# Substitutions in a minibinder against a Paenibacillus NAD(+) diphosphatase

The target was an NAD(+) diphosphatase from an unclassified Paenibacillus, possibly a single domain of it: MSTAVLNRELDRILLIQQYKRKDYILLAGYVNKGENAEVALVREVKEEAGLEVIAYEYMRSQYFAPSNTLMLNYISVADTEDLSAMSDELDHAAWFTLDEAADAILPGSLAESFLLTIIDKLRQGRALEDFTAAVR

The starting design was a helical minibinder of 74 residues: SLLAEEMRQLLAAALYAVGDDRFETAVEYLRRVKASGVKFEPEFRERMRRLVASYEDDIKSDEARRLFEEILSN

The two are predicted to dock like this:
């Protein structure tokens, strides 16, 4: 699964770089055996970025034939933007405005395709209460 | 077009493979992009060219480096 992690204001998104890569991408992780995808979502965001997810929404799946990969795409809303507890497995992470994120994300990627869908959805008007509350 | 979108995704996957030091996979993807004949928009080519350049000597495959140059020059 992958997730676009938004701040509470829904105007910034977290992008990451892993393993000394130069491209920016969305946070992603695997769903463990016996784990619901939404449980994995909350766990991965906490483990990787040190952020508490307060709301989420399943958006779509994306299939990439060359690697035979099915990606489950989520939006997550984080309680804070505080990255001080970020995993040392991430090389870099930063909060981008929606326009900055569109410029920085790996061009042509599935992540870019998903990000553009999110930006359109947010510009049509969204509030925090439109999402599914996590653990509340 | 759908073919152009597919080839953009495949090119992005090639660069992703470069970041994982999977150069044989990257070359396979790049060859398919080249063979497609798809011409990319100037803005997309410039964004990709900058990103490819940021890897500098980390692209350990001469063939991958040549294919990126050929694809992104036109």
């Amino acid at each position: 699964m992958s997730t676009a992690v938004l701040n509470r204001e829904l105007d910034r998104i977290l992008l990451i770089q892993q393993y000394k890569r130069k491209d920016y991408i969305l946070l992603a992780g695997y769903v463990n055996k016996g784990e619901n995808a939404e449980v994995a979502l909350v766990r991965e965001v906490k483990e990787e970025a040190g952020l508490e997810v307060i709301a989420y929404e399943y958006m779509r799946s994306q299939y990439f034939a060359p690697s035979n990969t099915l990606m489950l795409n989520y939006i997550s809303v984080a309680d804070t933007e505080d990255l001080s507890a970020m995993s040392d497995e991430l090389d870099h992470a930063a909060w981008f405005t929606l326009d900055e994120a569109a410029d920085a994300i790996l061009p042509g990627s599935l992540a870019e395709s998903f990000l553009l869908t999110i930006i359109d959805k947010l510009r049509q008007g969204r509030a925090l209460e439109d999402f599914t509350a996590a653990v509340r | 077009s759908l073919l152009a979108e597919e080839m953009r995704q495949l090119l992005a996957a090639a660069l992703y493979a470069v970041g994982d030091d999977r150069f044989e996979t990257a070359v396979e993807y790049l060859r398919r992009v080249k063979a497609s004949g798809v011409k990319f928009e100037p803005e997309f080519r410039e964004r990709m060219r900058r990103l490819v350049a940021s890897y500098e000597d980390d692209i350990k495959s001469d063939e991958a480096r040549r294919l990126f140059e050929e694809i992104l020059s036109n």

The site on the target included a loop carrying Arg21, Lys22 and Asp23, a loop running from Ile105 to Ser109 with its flanking helices, and a patch formed by Phe64 and Pro66. The binder faced it mainly with helices 1 and 3. All structures and binding effects described here were computed, and none was measured.

Each variant was made from the best design so far and compared with it. Substitutions always refer to the binder.

## Y16W, R47A and Y55R

Binder Tyr16 lay against target Arg21 and Leu106, with a backbone hydrogen bond to Arg21. Binder Arg47 hydrogen-bonded to the backbone of target Ala102 and Ile105, touched Pro107 and formed a salt bridge with Glu112. Binder Tyr55 hydrogen-bonded to target Asp23 and the Lys22 backbone.

The variant ranked far worse, and no reliable complex was predicted. Alanine could replace none of arginine's polar bonds, and Arg55 may have been repelled by the target's positive Arg21 and Lys22.

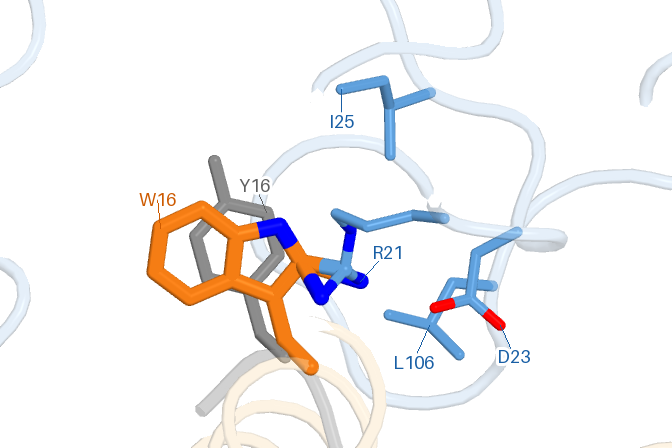
Y16W beside target Arg21, Asp23, Ile25 and Leu106, with the old side chain gray, the new one orange and target residues blue. In every panel, a dashed line is a polar contact in that particular model; only those that persist from model to model count as bonds in the text.

## G19K, D20Y and R47I

Binder Gly19 grazed target Arg21, Asp20 formed a salt bridge with that arginine, and Arg47 bridged to target Glu112.

This combination was predicted to bind far worse, and its placement was uncertain. It removed both charge pairs and put a lysine near Arg21, any of which could have contributed.

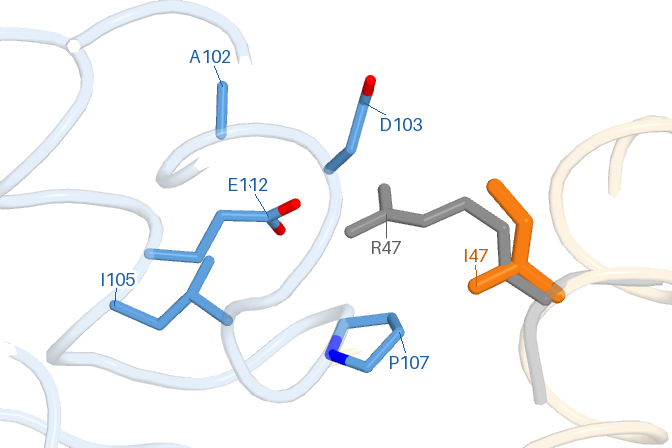
R47I overlaid on the earlier design's pose, with target Ala102, Asp103, Ile105, Pro107 and Glu112.

## Y16F, F44L and S54T

Binder Tyr16 sat against target Arg21 and Leu106, Phe44 against Pro107, and Ser54 against Lys22.

The result ranked far worse. The new side chains kept those neighbours, but the hydrogen bond from position 16 disappeared and binder Ala12 lost touch with target Leu106. Helix 1 may have sat less snugly, although these small changes did not fully explain the drop.

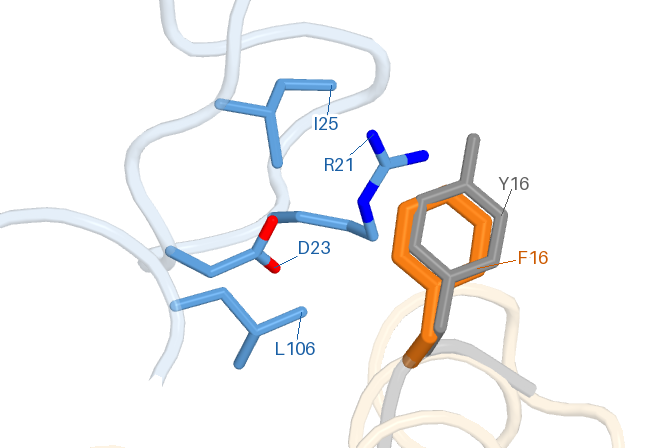
Y16F with target Arg21, Asp23, Ile25 and Leu106.

## R8N, L15M and L51R

Binder Arg8 brushed target Gly108, Leu15 brushed Arg21 and Leu106, and Leu51 rested on Lys22 and Asp23.

The variant ranked worse. Yet Arg51 hydrogen-bonded to the target backbone from Asp103 to Ile105, Met15 settled against target Leu106, and binder Asp58 gained a salt bridge with target Lys22. The contacts did not explain the loss, though confining a charged arginine beside the nonpolar Leu106 and Pro107 may have been costly.

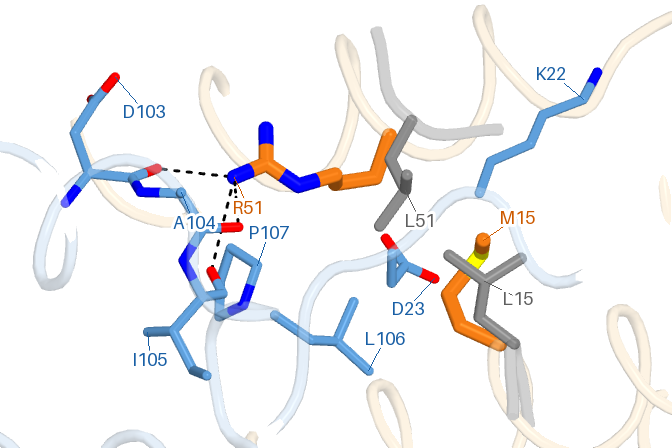
L51R and L15M with target Lys22, Asp23 and Asp103 through Pro107.

## A12M, L15F and R47H

Binder Ala12 nestled against target Leu106, Gly108 and Ser109. Leu15 lay at the edge of the interface, and Arg47 reached the target backbone and Glu112.

Predicted binding was far worse, with no dependable docking. Methionine probably crowded the space around position 12, while histidine lacked arginine's reach and steady positive charge.

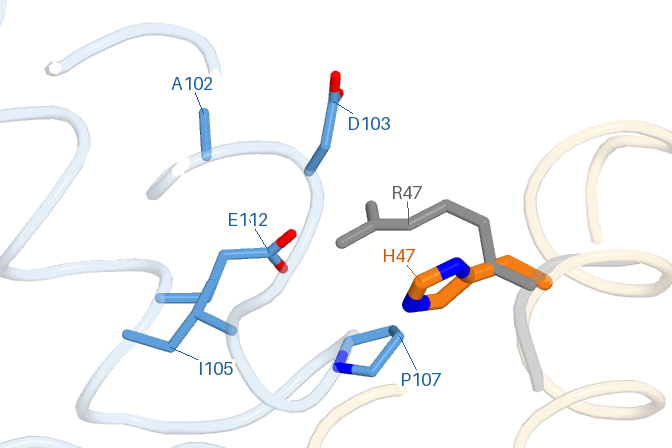
R47H superimposed on the earlier design's pose, with target Ala102, Asp103, Ile105, Pro107 and Glu112.

## L2R, Y16Q and L51V

Binder Leu2 had no lasting contact with the target. Tyr16 touched target Arg21 and Leu106, and Leu51 touched Lys22 and Asp23.

The variant ranked better, and all three substitutions were carried forward. Gln16 kept both neighbours and traded the backbone hydrogen bond for one to target Asp23, Val51 contacted Pro107, and Arg2 stayed clear. A flexible amide plausibly suited the charged loop and a compact hydrocarbon the proline, but neither was tested alone.

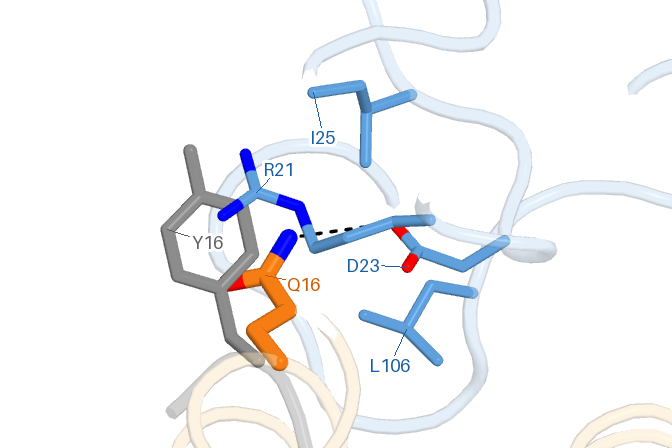
Y16Q with target Arg21, Asp23, Ile25 and Leu106.

## E5D, A12V and Y29H

Binder Glu5 grazed target Ser113, Ala12 fitted against Leu106, Gly108 and Ser109, and Tyr29 leaned on Pro66.

These changes ranked far worse. Val12 reached only Gly108, Asp5 and His29 made no stable contact, and binder Gln16 lost target Asp23 and Leu106. Binder Gln9 and Ala13 now met target Pro66, suggesting that the branched valine had displaced helix 1.

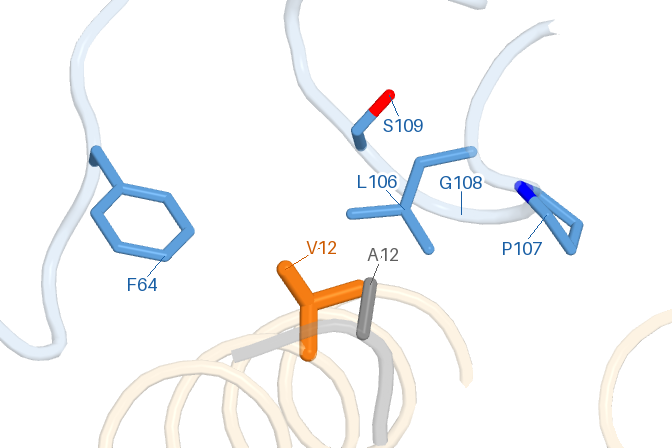
A12V with target Phe64 and Leu106 through Ser109.

## E28A and R65K

Neither binder Glu28, in helix 2, nor Arg65, in helix 4, consistently touched the target.

The ranking was about the same, and the pair was not kept. Both replacements also stayed off the interface, which probably explained their small effect.

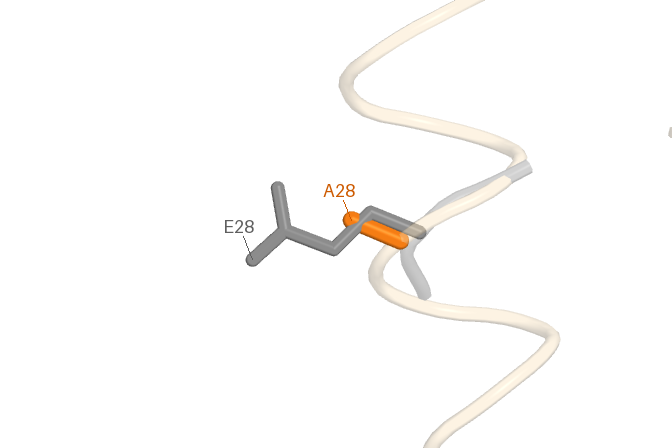
E28A, with no target residue near enough to draw.

## P42E and R65K

Binder Pro42, in helix 3, lay outside the interface, as did Arg65.

Predicted binding hardly changed, so neither substitution was adopted. Glu42 and Lys65 found no partners, and binder Val51 lost its contact with target Pro107 at little apparent cost.

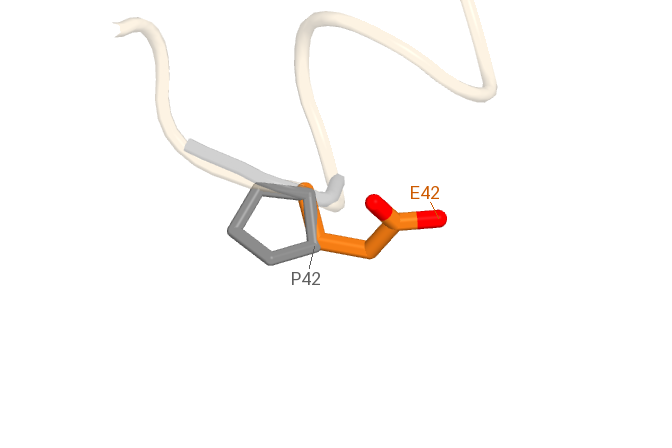
P42E, with no target residue in drawing range.

## E41S and R65K

Binder Glu41 sat in a loop and, like Arg65, made no regular target contact.

The variant ranked level with the best design so far, which stayed in place. Ser41 and Lys65 did not engage the target either, so the lost negative charge seemed unimportant.

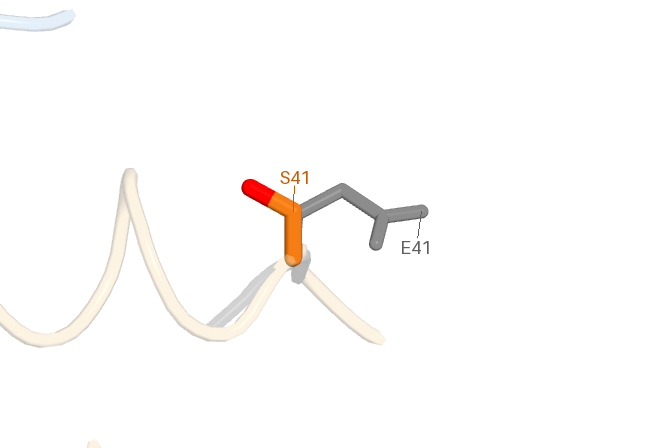
E41S, with no target residue close enough to show.

## E5K, A12Y and L15F

Binder Glu5 and Leu15 lightly touched target Ser113 and Leu106, respectively, while Ala12 sat close against the Gly108 loop.

The variant ranked far worse and could not be placed with confidence. A tyrosine ring probably had no room where a methyl group had met the loop.

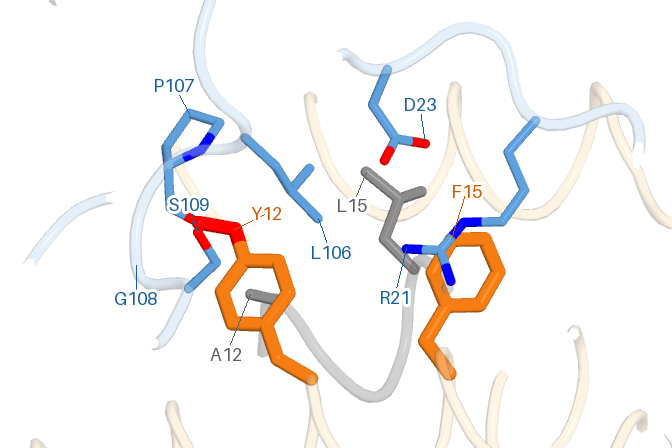
A12Y and L15F with target Arg21, Asp23 and Leu106 through Ser109.

## L15V and Y55W

Binder Leu15 skimmed target Leu106. Tyr55 rested on target Lys22 and hydrogen-bonded to its backbone and to Asp23.

The pair was predicted to bind better and joined the best design so far. Trp55 gave up those hydrogen bonds but spread across target Arg21, Lys22 and Asp23, while Val15 remained marginal. Target Lys22 gained a backbone hydrogen bond with binder Ser54 and a salt bridge with Asp58. Binder Phe44 reached target Gly108, although Arg47 lost its bond to Ile105. The broad indole likely suited the long, partly aliphatic arginine and lysine side chains, though Val15 may have helped.

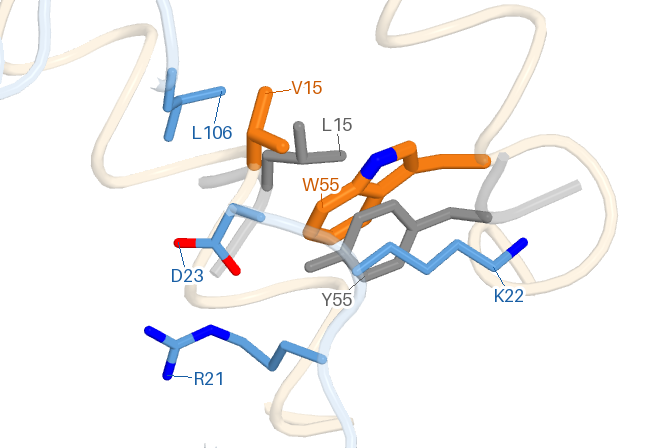
Y55W and L15V with target Arg21, Lys22, Asp23 and Leu106.

## F44Y and W55V

Binder Phe44 covered target Pro107 and Gly108, and Trp55 spanned Arg21 through Asp23.

This variant ranked worse. Tyr44 touched only Pro107 and Val55 only Lys22. The reduced coverage apparently outweighed the return of the hydrogen bond between binder Arg47 and target Ile105.

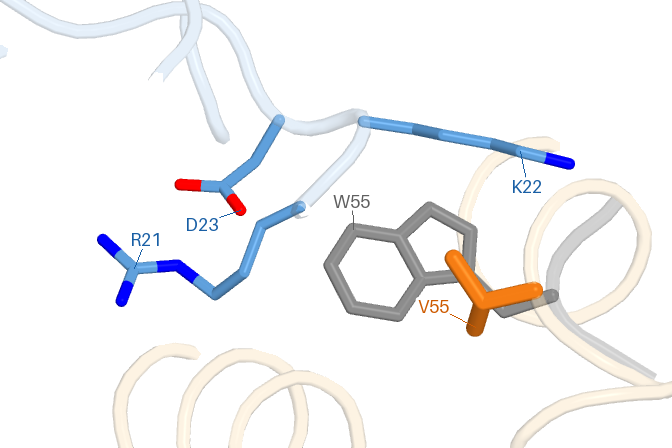
W55V with target Arg21, Lys22 and Asp23.

## L10M and D20E

Binder Leu10 lay on target Pro66, and Asp20 paired with Arg21.

Predicted binding was essentially unchanged, and the substitutions were not retained. Met10 still met Pro66, and Glu20 kept the salt bridge while reaching target Tyr19. Binder Arg47 lost its hydrogen bond to target Ala102. Both positions seemed to tolerate a longer side chain of similar chemistry.

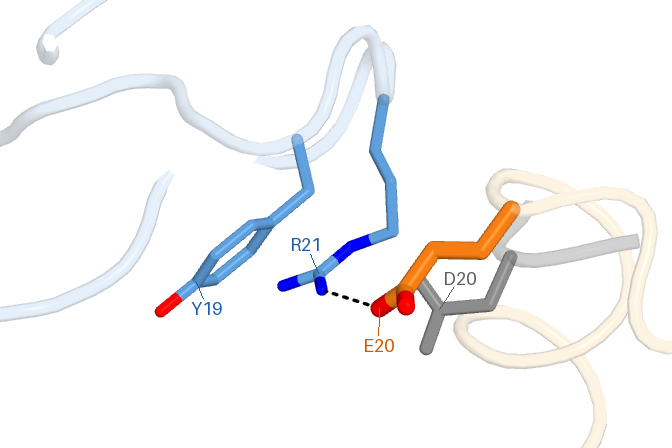
D20E with target Tyr19 and Arg21.

## A12R and Q16R

Binder Ala12 abutted the target's Gly108 loop. Gln16 touched target Arg21 and Leu106 and hydrogen-bonded to Asp23.

The double substitution ranked far worse, with no trustworthy binding mode. Arg12 was probably too large, and Arg16 would have brought positive charge close to target Arg21.

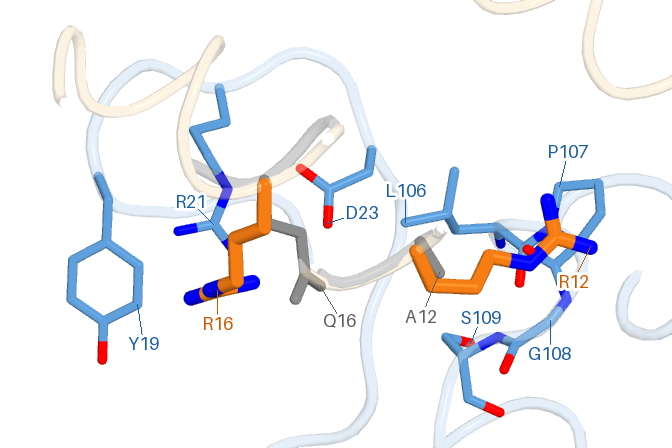
A12R and Q16R laid onto the earlier design's pose, with target Tyr19, Arg21, Asp23 and Leu106 through Ser109.

## Q9Y, D20T and V51W

Binder Gln9 touched target Leu110, Asp20 formed the salt bridge with Arg21, and Val51 lay against Leu106 and Pro107.

The variant was predicted to bind far worse. Tyr9 and Trp51 both touched more of the target, and Tyr9 hydrogen-bonded to Ser113. However, Thr20 lacked the salt bridge, and the hydrogen bonds from binder Gln16 to target Asp23 and from binder Arg47 to target Ala102 vanished. The added bulk may have disturbed these polar anchors.

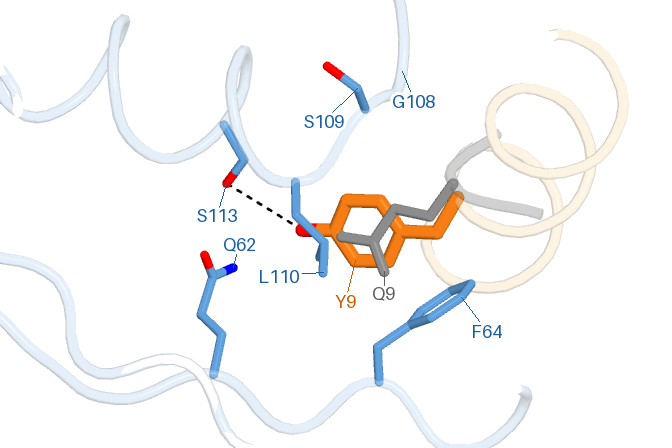
Q9Y with target Gln62, Phe64, Gly108, Ser109, Leu110 and Ser113.

## A12Q and D58A

Binder Ala12 was tucked against target Leu106, Gly108 and Ser109, and Asp58 paired with target Lys22.

The ranking was far worse, and the complex was poorly defined. Every larger residue at position 12 had fared similarly, which pointed to crowding, though the lost salt bridge could also have mattered.

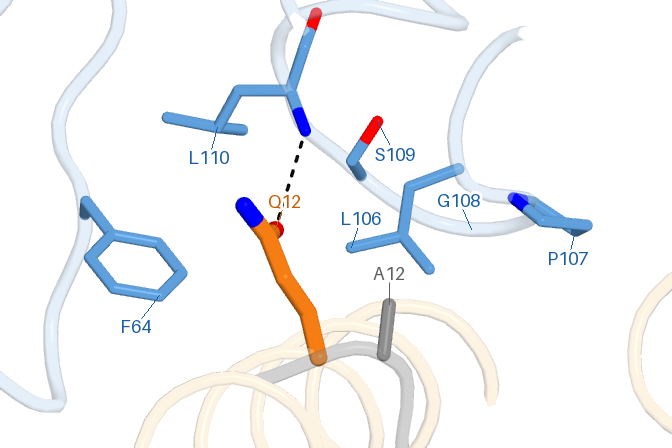
A12Q with target Phe64 and Leu106 through Leu110.

## Q9E, Y29I and V51M

Binder Gln9 contacted target Leu110, Tyr29 contacted Pro66, and Val51 contacted Leu106 and Pro107.

Together these ranked far worse. Met51 kept its neighbours, but Glu9 only skimmed the target, Ile29 fell short of Pro66, and binder Ala13 lost target Phe64. Loosening at this nonpolar patch may have outweighed a new salt bridge between binder Arg50 and target Asp103.

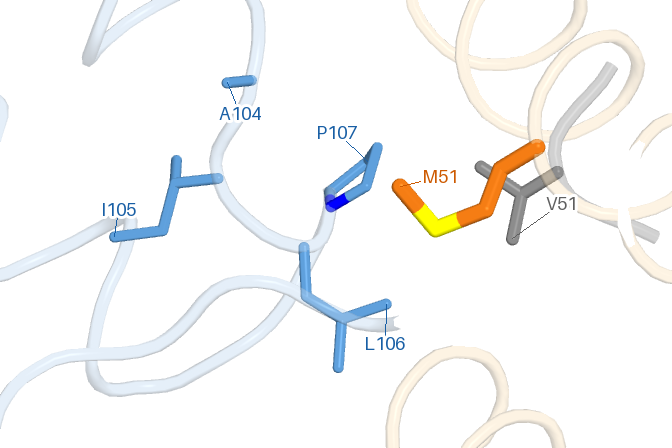
V51M with target Ala104, Ile105, Leu106 and Pro107.

## E5S and D20P

Binder Glu5 made slight contact with target Ser113, and Asp20 paired with Arg21.

The variant ranked far worse. Ser5 lost touch with the target, and Pro20 only brushed Arg21. The missing charge pair was a likely cause, and proline may also have strained helix 1.

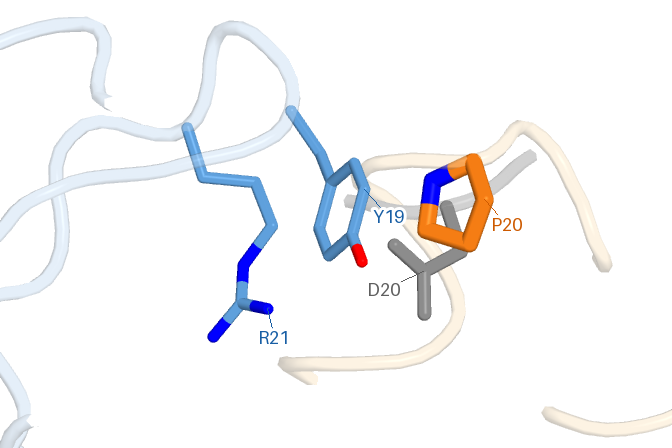
D20P with target Tyr19 and Arg21.

## The resulting design

The best design overall carried L2R, L15V, Y16Q, L51V and Y55W. It ranked far better than the start, and its interface was predicted with confidence.

Final sequence: SRLAEEMRQLLAAAVQAVGDDRFETAVEYLRRVKASGVKFEPEFRERMRRVVASWEDDIKSDEARRLFEEILSN

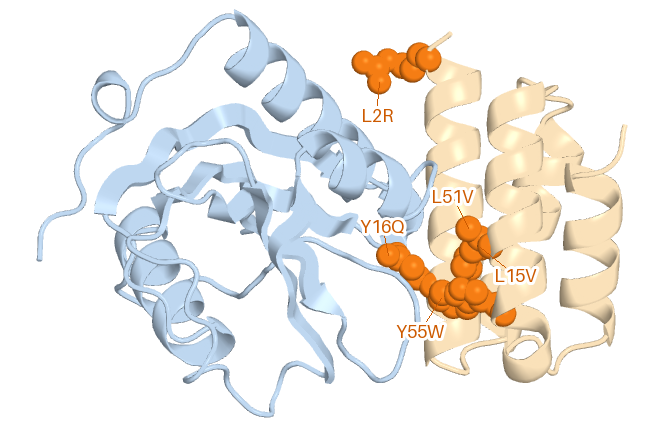
The whole final complex, with the target pale blue, the binder pale orange and side chains that differ from the start as orange spheres.

## What the target wants from a binder

Because substitutions always came in groups, these preferences were inferred from patterns across variants.

At the target's Leu106 to Ser109 loop, the predictions favored a close fit: a small alanine at binder position 12, a compact valine at 51, and Phe44 and Met48 against target Pro107. They also favored binder Arg47, which reached the target backbone and Glu112.

At the target's Arg21 to Asp23 loop, they favored glutamine at binder position 16, a broad tryptophan at 55 and an acid at 20, with Ser54 and Asp58 engaging target Lys22. At the target's Phe64 and Pro66 patch, they favored keeping binder Ala13, Tyr29 and a leucine or methionine at 10.

The predictions disfavored enlarging position 12, replacing Arg47 or Tyr29, removing the charge at 20, and placing long or bulky residues at 51. Changes away from the interface, at 28, 41, 42 and 65, made little difference, and extra contacts alone did not ensure better predicted binding.